# Fitting an antibody to a charged, helical face of a phage protein

## The problem this site poses

The target is a phage protein, possibly one domain of a larger chain. The binder is an antibody Fv, with one heavy and one light variable domain. The structures and the verdicts on binding below are all a prediction model's view of the interface; none is a laboratory result.

Target sequence: MQLTIKNKDLNTLYRVLDKIKITNMRANRGRAKLLAKVVDKINEYAKDETDLIDMYAAKDKDDKFVIDEHKNIKLADPAKLDELNDLLNELADEEIVIKGGEYSKRFIDFLNFLEECEDEFTSSEIILIDNILEQFEESKKGE

Starting binder, heavy then light chain: VH: EVQLVQSGAEVKKPGASVKVSCKASGFDFSELFMHWVRQRPGQGLEWIGWILIKVGLEMFDPKFQGKARITVDASISTAYLELSRLRSDDTAVYYCSRFELDYWGQGTLVTVSS VL: AVVMTQTPLSLPVTLGQPASISCKSSQSQIKSSWLNEFNWFQQRPGQSPKRLIYLISDRDSGVPDRFSGSGSGTDFTLKISRVEAEDLGVYYCWQGNIPSQTFGQGTKLEIK

Computed backbone of the complex, before any changes:
Amino acid sequence: MQLTIKNKDLNTLYRVLDKIKITNMRANRGRAKLLAKVVDKINEYAKDETDLIDMYAAKDKDDKFVIDEHKNIKLADPAKLDELNDLLNELADEEIVIKGGEYSKRFIDFLNFLEECEDEFTSSEIILIDNILEQFEESKKGE
Amino acid sequence: EVQLVQSGAEVKKPGASVKVSCKASGFDFSELFMHWVRQRPGQGLEWIGWILIKVGLEMFDPKFQGKARITVDASISTAYLELSRLRSDDTAVYYCSRFELDYWGQGTLVTVSS
Amino acid sequence: AVVMTQTPLSLPVTLGQPASISCKSSQSQIKSSWLNEFNWFQQRPGQSPKRLIYLISDRDSGVPDRFSGSGSGTDFTLKISRVEAEDLGVYYCWQGNIPSQTFGQGTKLEIK
Repeated sequence: MQLTIKNKDLNTLYRVLDKIKITNMRANRGRAKLLAKVVDKINEYAKDETDLIDMYAAKDKDDKFVIDEHKNIKLADPAKLDELNDLLNELADEEIVIKGGEYSKRFIDFLNFLEECEDEFTSSEIILIDNILEQFEESKKGE
Repeated sequence: EVQLVQSGAEVKKPGASVKVSCKASGFDFSELFMHWVRQRPGQGLEWIGWILIKVGLEMFDPKFQGKARITVDASISTAYLELSRLRSDDTAVYYCSRFELDYWGQGTLVTVSS
Repeated sequence: AVVMTQTPLSLPVTLGQPASISCKSSQSQIKSSWLNEFNWFQQRPGQSPKRLIYLISDRDSGVPDRFSGSGSGTDFTLKISRVEAEDLGVYYCWQGNIPSQTFGQGTKLEIK
């Protein structure tokens, strides 16, 4: 079992997994293992974004970012702002894969719980959940 | 449940350093951001900086660069804020908070006076 | 990175009446994907700050439905439909981006 998620949606997925309360032990273990993998992806995304900004940022003599009076990071070459923003947007839209591996049965237990979940979710959370459940339904068809 | 428990109040002289601790429980400490925020007497909240715990990458507001350091000891789920060269206007309550500032410590009063 | 401007800085109210707090952010040149990380915080006297609203309009668990957040772009609003005594305190807007975070100046909600 695996899920494909955009980097920009990872925070929303974290909030969904963090807020859901499950008494079924198998489903809750699936939730907890999925949450741990989401956190790993959040850390990777944050580092990748910071590394991109670091490549373009002006540095002082102590190798620290130069910050202007508006709390913006100065670019070493201001003409490259659009280039940096294009790369940041590409990174945000990048699809990452979360694989269940040895926990795939527990992920399925959680996803079956999520199909019947009656918890309150925000609009952005519902959209993300719907996407995840569509992927789950497609995985059931894929023999 | 998520809890952030900070070390006790400190009294320091100008020029000294202080190290405030923030012990986390109820979540996997090593996998999230930790923030430090201060509030001087009668004033608003000022963001100091954050650390991306797993990679040890720290970022600060410009007024705290070179003055603050954020470190972690993952074995005891504890983050630290160290401030150097303290001045009287560093007198404040210092808060830790996680990720998107969803949970806050109780605050640590640091008083800097001669 | 942004500059956050809150208005008003002091808001005297009558209990049972509505209140509205505005926050305006400057536009960041570096367009982090986290630009929609806009939150409101409540700080009651003598307490730590508490997150009230996240993602512009989403209430945290246990926050009464008399609180609502709205806004887009650079303009955001927190509304309290009927102020109660427990709502008194200071309210902060906040915008969080990698690499920087910014609080507004705060709005003190107090009895007329």

Residues are numbered sequentially along each chain as shown. Binder residues carry the prefix H: or L:, and target residues have no prefix.

The site is mostly helical, and its chemistry is mixed. Greasy side chains such as V39, I42, A46, I53, I73 and L84 sit among acids (D18, D40, E49) and bases (R15, K47, K71), with the aromatic rings of Y14 and Y45 between them. A binder has to cover the apolar patches while placing its own charges opposite the right partners. In the starting model the heavy chain spans Y14, D18, D40 and N43, while the light chain reaches E49, I73 and N85.

## Light-chain loops and the framework beside them

The first round is L:W34→F, in CDR-L1. In the starting model this tryptophan sits near the target's N11 and Y45 but makes only slight contact with them. Next to the best design so far, which is still the starting one, the L:W34→F variant is predicted to bind the target better, and it is carried forward. The new phenylalanine lies against I42, Y45 and A46, and its backbone hydrogen-bonds to E49. A neighboring hydrogen bond from L:S33 to Y45 disappears. The likely reason is that the smaller aromatic ring makes fuller use of this largely apolar patch.

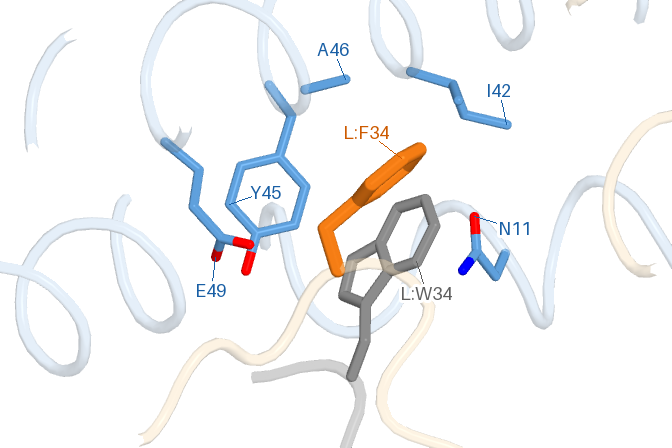
Close-up of L:W34→F, with the old side chain in gray, the new one in orange and target residues N11, I42, Y45, A46 and E49 in blue. Dashes in these pictures mark polar contacts in a single prediction; the text follows the consensus of the predictions, so the two can differ.

Here L:Y54→F, in the light-chain framework, is examined. The tyrosine rests against the target's R15 and hydrogen-bonds to E125. Binding to the target is predicted to be unaffected by the substitution, so the best design so far stays as it was. The phenylalanine keeps the contact with R15 and loses the bond to E125, which suggests that this hydrogen bond adds little.

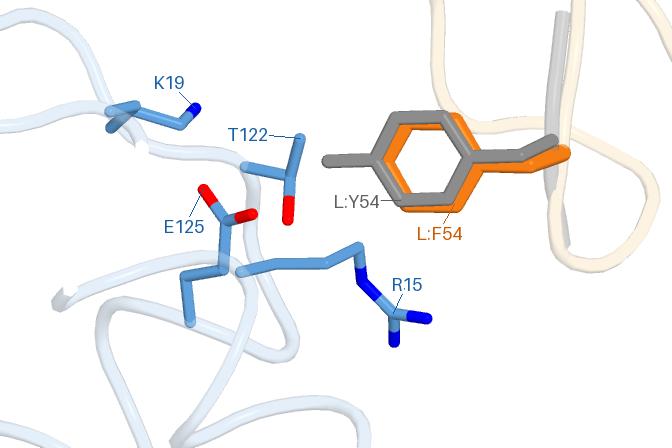
Close-up of L:Y54→F with target residues R15, K19, T122 and E125.

The next round is L:P99→F, in CDR-L3, where the proline touches the target's I73. The entry for L:P99→F lists its predicted effect on binding as favorable, and the substitution joins the best design so far. The phenylalanine reaches both I53 and I73. Around it, L:S32 regains a hydrogen bond to E49, while L:I98 no longer touches I53. A plausible reading is that the larger apolar side chain covers more of this greasy surface, although the nearby shifts may also contribute.

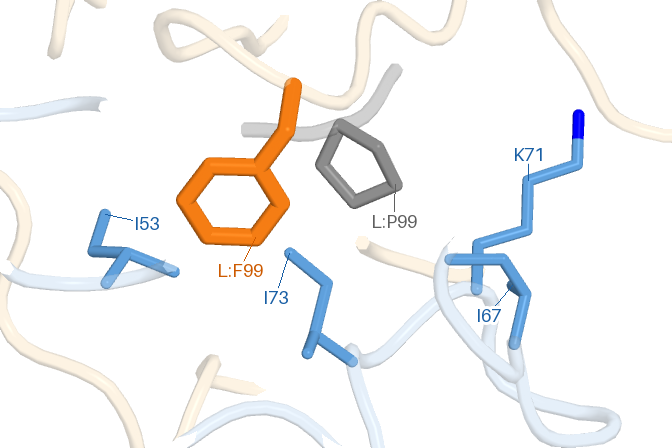
Close-up of L:P99→F with target residues I53, I67, K71 and I73.

L:S32→V returns to CDR-L1, where the serine hydrogen-bonds to the target's E49. L:S32→V vs. the best design so far (predicted binding): a tie, and the variant is set aside. The valine gives up that bond and lies against L88 and N89 instead. L:I30 also gains contact with L88, while L:S33 loses its backbone bond to E49. New apolar contact may be making up for lost polar contact.

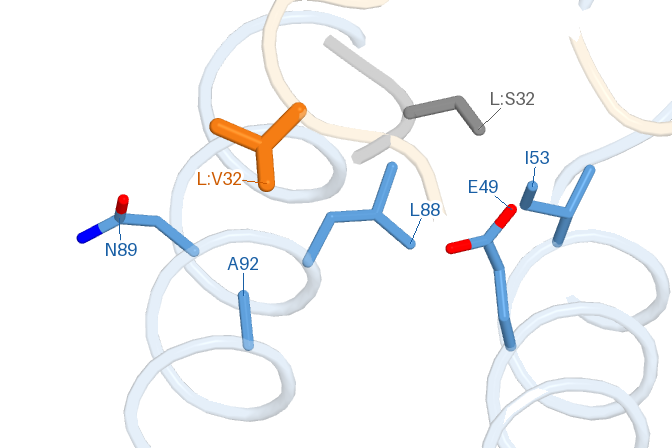
Close-up of L:S32→V with target residues E49, I53, L88, N89 and A92.

## The first loops of both chains

This round combines H:F29→V + L:Q29→L + L:L35→F. H:F29, in CDR-H1, has no steady contact with the target. L:Q29, in CDR-L1, touches L81 and hydrogen-bonds through its backbone to N85. L:L35, in the same loop, only grazes N11. Next to the best design so far, the triple variant is predicted to bind the target better, and all three substitutions are carried forward. H:V29 still has no steady contact, and L:F35 still only grazes N11. L:L29 keeps its backbone bond to N85, adds one to N72 and lies against N72, but no longer touches L81. The most visible change is at L:29, yet the three were never separated, so the gain belongs to the set.

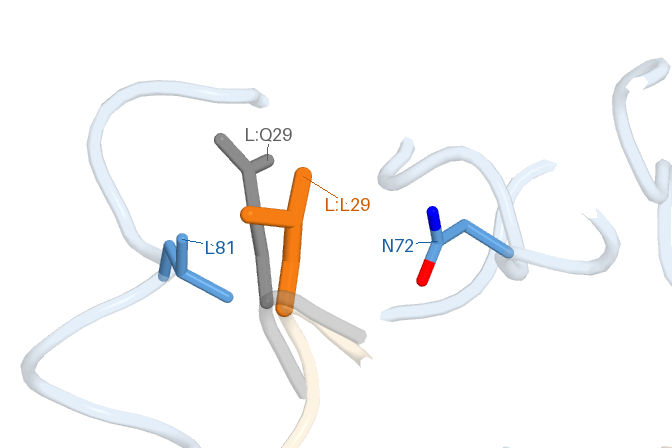
Close-up of L:Q29→L with target residues N72 and L81.

Here H:E31→S, in CDR-H1, is examined. The glutamate touches the target's V39, sits close to the like-charged D40 and hydrogen-bonds through its backbone to N43. Binding to the target is predicted to be unaffected by the change, and H:E31 stays. The serine keeps only the backbone bond to N43. That bond does not depend on the side chain's charge, which may be why the swap is tolerated.

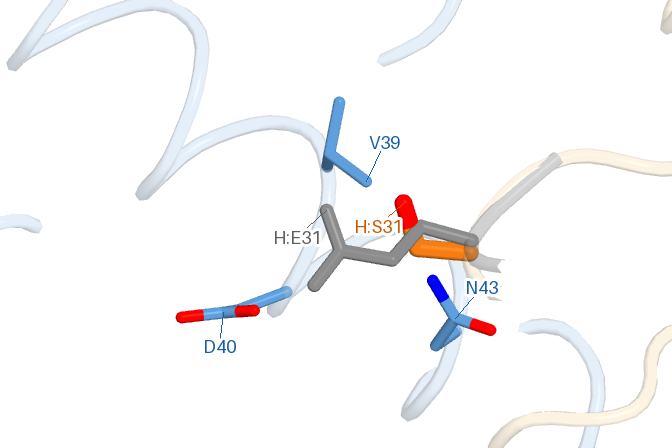
Close-up of H:E31→S with target residues V39, D40 and N43.

L:I30→Q puts a polar side chain in CDR-L1, where the isoleucine covers the target's I73 and L84. The entry for L:I30→Q lists its predicted effect on binding as null, and the best design so far is unchanged. The glutamine touches N72 and I73, and its side chain hydrogen-bonds to the backbone of I73. L:S33 gains a hydrogen bond to Y45, but L:L29 loses its backbone bonds to N72 and N85. New polar contacts may offset the apolar and backbone contacts given up.

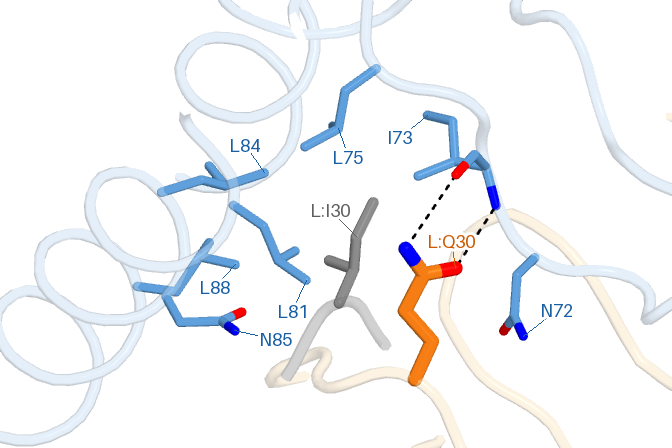
Close-up of L:I30→Q with target residues N72, I73, L75, L81, L84, N85 and L88.

Three CDR-L1 substitutions come together next: L:L29→F + L:I30→F + L:F34→Y. Before the change, L:L29 lies against the target's N72 and bonds through its backbone to N72 and N85, L:I30 covers I73 and L84, and L:F34 covers I42, Y45 and A46 with a backbone bond to E49. L:L29→F + L:I30→F + L:F34→Y vs. the best design so far (predicted binding): a tie, so none of the three is kept. L:F29 gains L81 but loses the backbone bond to N72. L:F30 spreads across N72, I73, L75 and L84. L:Y34 picks up N11 but loses A46 and the bond to E49. Extra aromatic surface brings no net gain here, and the individual effects cannot be separated.

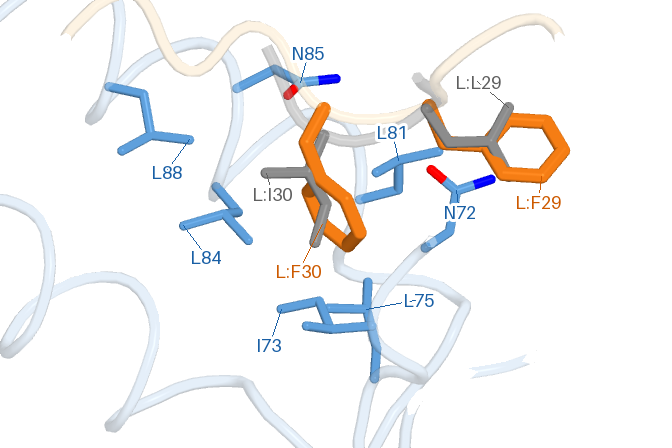
Close-up of L:I30→F and L:L29→F with target residues N72, I73, L75, L81, L84, N85 and L88.

## The loop edges and the acidic neighborhood

L:S100→G trims CDR-L3 at a serine that makes only marginal contact with the target's K71. Next to the best design so far, the L:S100→G variant is predicted to bind the target equally well, and the serine stays. The glycine has no steady contact, while neighboring L:F99 now touches F65. With so little contact to lose, a small effect is unsurprising.

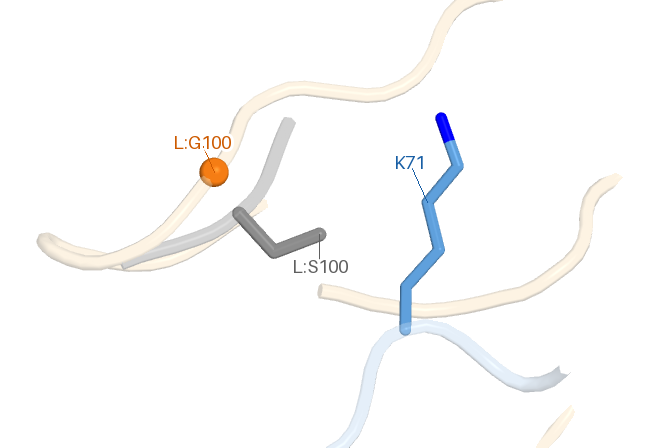
Close-up of L:S100→G with target residue K71.

Here H:E31→D is examined, at the CDR-H1 position where serine was tried. The glutamate still touches V39, sits near D40 and bonds through its backbone to N43. Binding to the target is predicted to be unaffected by the shorter acid, and the glutamate remains. The aspartate keeps the V39 contact and the backbone bond, and the close approach to D40 is no longer seen. Together with the serine result, this suggests that the side chain matters little here.

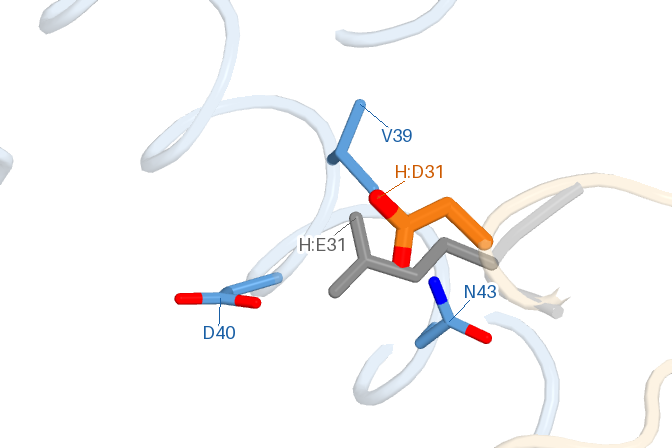
Close-up of H:E31→D with target residues V39, D40 and N43.

The following round joins H:V55→I in CDR-H2, L:S33→P in CDR-L1 and L:F99→A in CDR-L3. H:V55 touches the target's N43 and K47, L:S33 bonds through its backbone to E49, and L:F99 covers I53 and I73. The entry for H:V55→I + L:S33→P + L:F99→A lists its predicted effect on binding as null, and the best design so far stands. H:I55 adds contact with A46, L:P33 gives up the E49 bond and touches A92, and L:A99 reaches I67 and I73 but not I53. Losing the phenylalanine might have been costly, but the other two changes could be masking that, so the round does not settle how much L:F99 contributes alone.

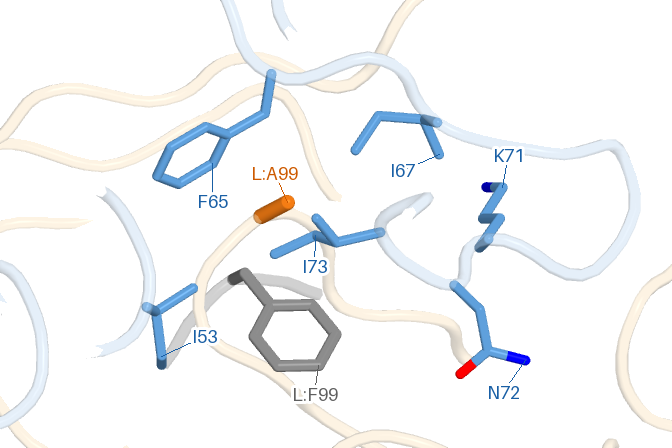
Close-up of L:F99→A with target residues I53, F65, I67, K71, N72 and I73.

L:Y54→N revisits the framework tyrosine that lies against the target's R15 and hydrogen-bonds to E125. L:Y54→N vs. the best design so far (predicted binding): a tie, and the tyrosine is retained. The asparagine stays against R15 and hydrogen-bonds to it, the link to E125 is gone, and neighboring L:L55 now touches R15 too. As with phenylalanine, contact with R15 survives, so this position seems to accept different side chains.

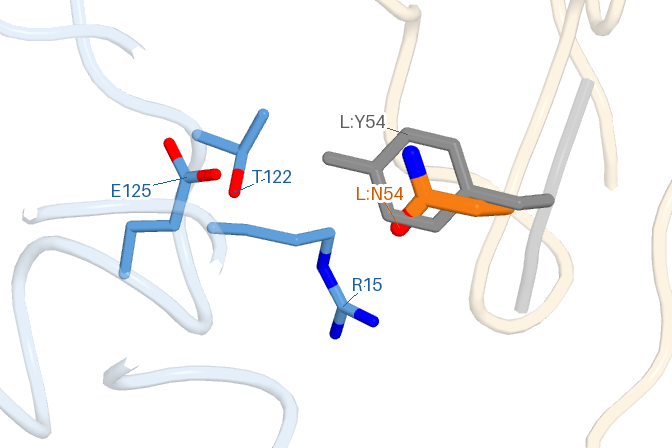
Close-up of L:Y54→N with target residues R15, T122 and E125.

## The heavy-chain center: CDR-H3 and CDR-H2

H:R98→D reverses a charge in CDR-H3. The arginine forms a salt bridge with the target's D18, and it both hydrogen-bonds to Y14 and lies against it. Next to the best design so far, the H:R98→D variant is predicted to bind the target far worse, and the arginine is kept. The aspartate has no steady contact with the target, and H:E31 and H:F33 lose their contacts with V39 and A46. The likely cause is charge: an acid cannot replace the salt bridge to D18 and would tend to be repelled by it.

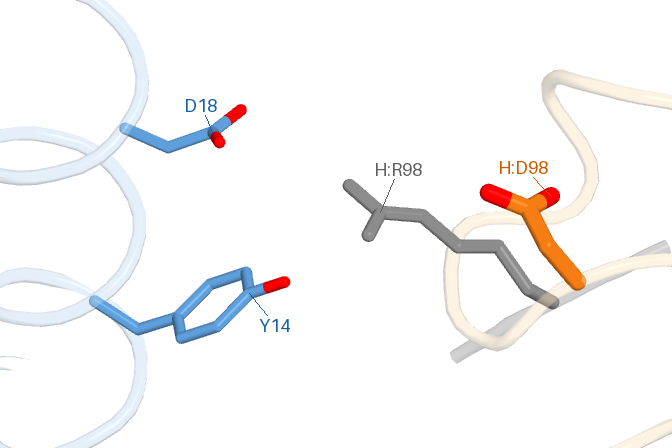
Close-up of H:R98→D with target residues Y14 and D18.

Here H:K54→V + H:L57→D + H:F99→L is examined, with two changes in CDR-H2 and one in CDR-H3. H:K54 forms a salt bridge with the target's D40 and touches N43, H:L57 covers K47 and T50, and H:F99 covers N11, Y14 and I42. Binding to the target is predicted to be strongly diminished by the combination, and all three original residues stay. H:V54 keeps N43 but has no charge to pair with D40, H:D57 has no steady contact, and H:L99 holds only Y14. Lost charge pairing and lost apolar cover probably both contribute, but the round cannot divide the damage among them.

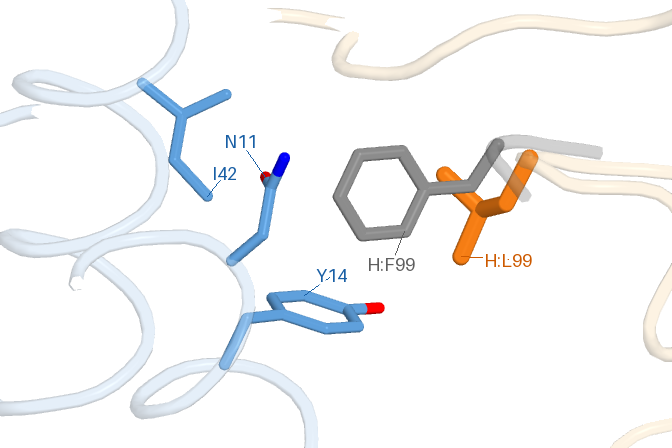
Close-up of H:F99→L with target residues N11, Y14 and I42.

## The resulting design

The overall best design carries L:W34→F, L:P99→F, H:F29→V, L:Q29→L and L:L35→F. It is predicted to bind far better than the starting design.

Final binder, heavy then light chain: VH: EVQLVQSGAEVKKPGASVKVSCKASGFDVSELFMHWVRQRPGQGLEWIGWILIKVGLEMFDPKFQGKARITVDASISTAYLELSRLRSDDTAVYYCSRFELDYWGQGTLVTVSS VL: AVVMTQTPLSLPVTLGQPASISCKSSQSLIKSSFFNEFNWFQQRPGQSPKRLIYLISDRDSGVPDRFSGSGSGTDFTLKISRVEAEDLGVYYCWQGNIFSQTFGQGTKLEIK

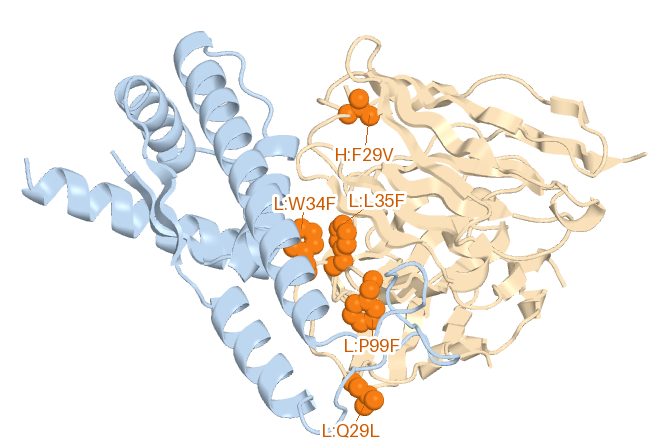
The whole final complex, with the target in pale blue, the binder in pale orange and the side chains that differ from the start as orange spheres.

## What this target wants from a binder

The predictions most clearly favor a positive charge at H:98, facing D18 and Y14. Reversing that charge is the only single substitution here with a large predicted cost. They also favor keeping H:K54, H:L57 and H:F99 as a group: a base opposite D40, and apolar side chains over K47 and T50 and over N11, Y14 and I42. Which of the three matters most is unknown.

On the light chain, the predictions favor phenylalanine over tryptophan at L:34, against I42, Y45 and A46. Tyrosine there was tried only alongside other changes, with no net effect. At L:99, phenylalanine improves on proline near I53 and I73, but the tie seen when alanine arrived with two other substitutions leaves its importance open. Leucine at L:29 comes from a favorable trio and should be treated as part of it.

Other positions look forgiving. H:31 accepts glutamate, serine or aspartate, L:54 accepts tyrosine, phenylalanine or asparagine, L:32 accepts serine or valine, and L:30 accepts isoleucine or glutamine. Changes there are predicted to neither help nor hurt, so they offer room for other design goals. The main thing to avoid is an acid facing D18. It also looks unwise to strip the charge and the apolar cover from the heavy-chain center together.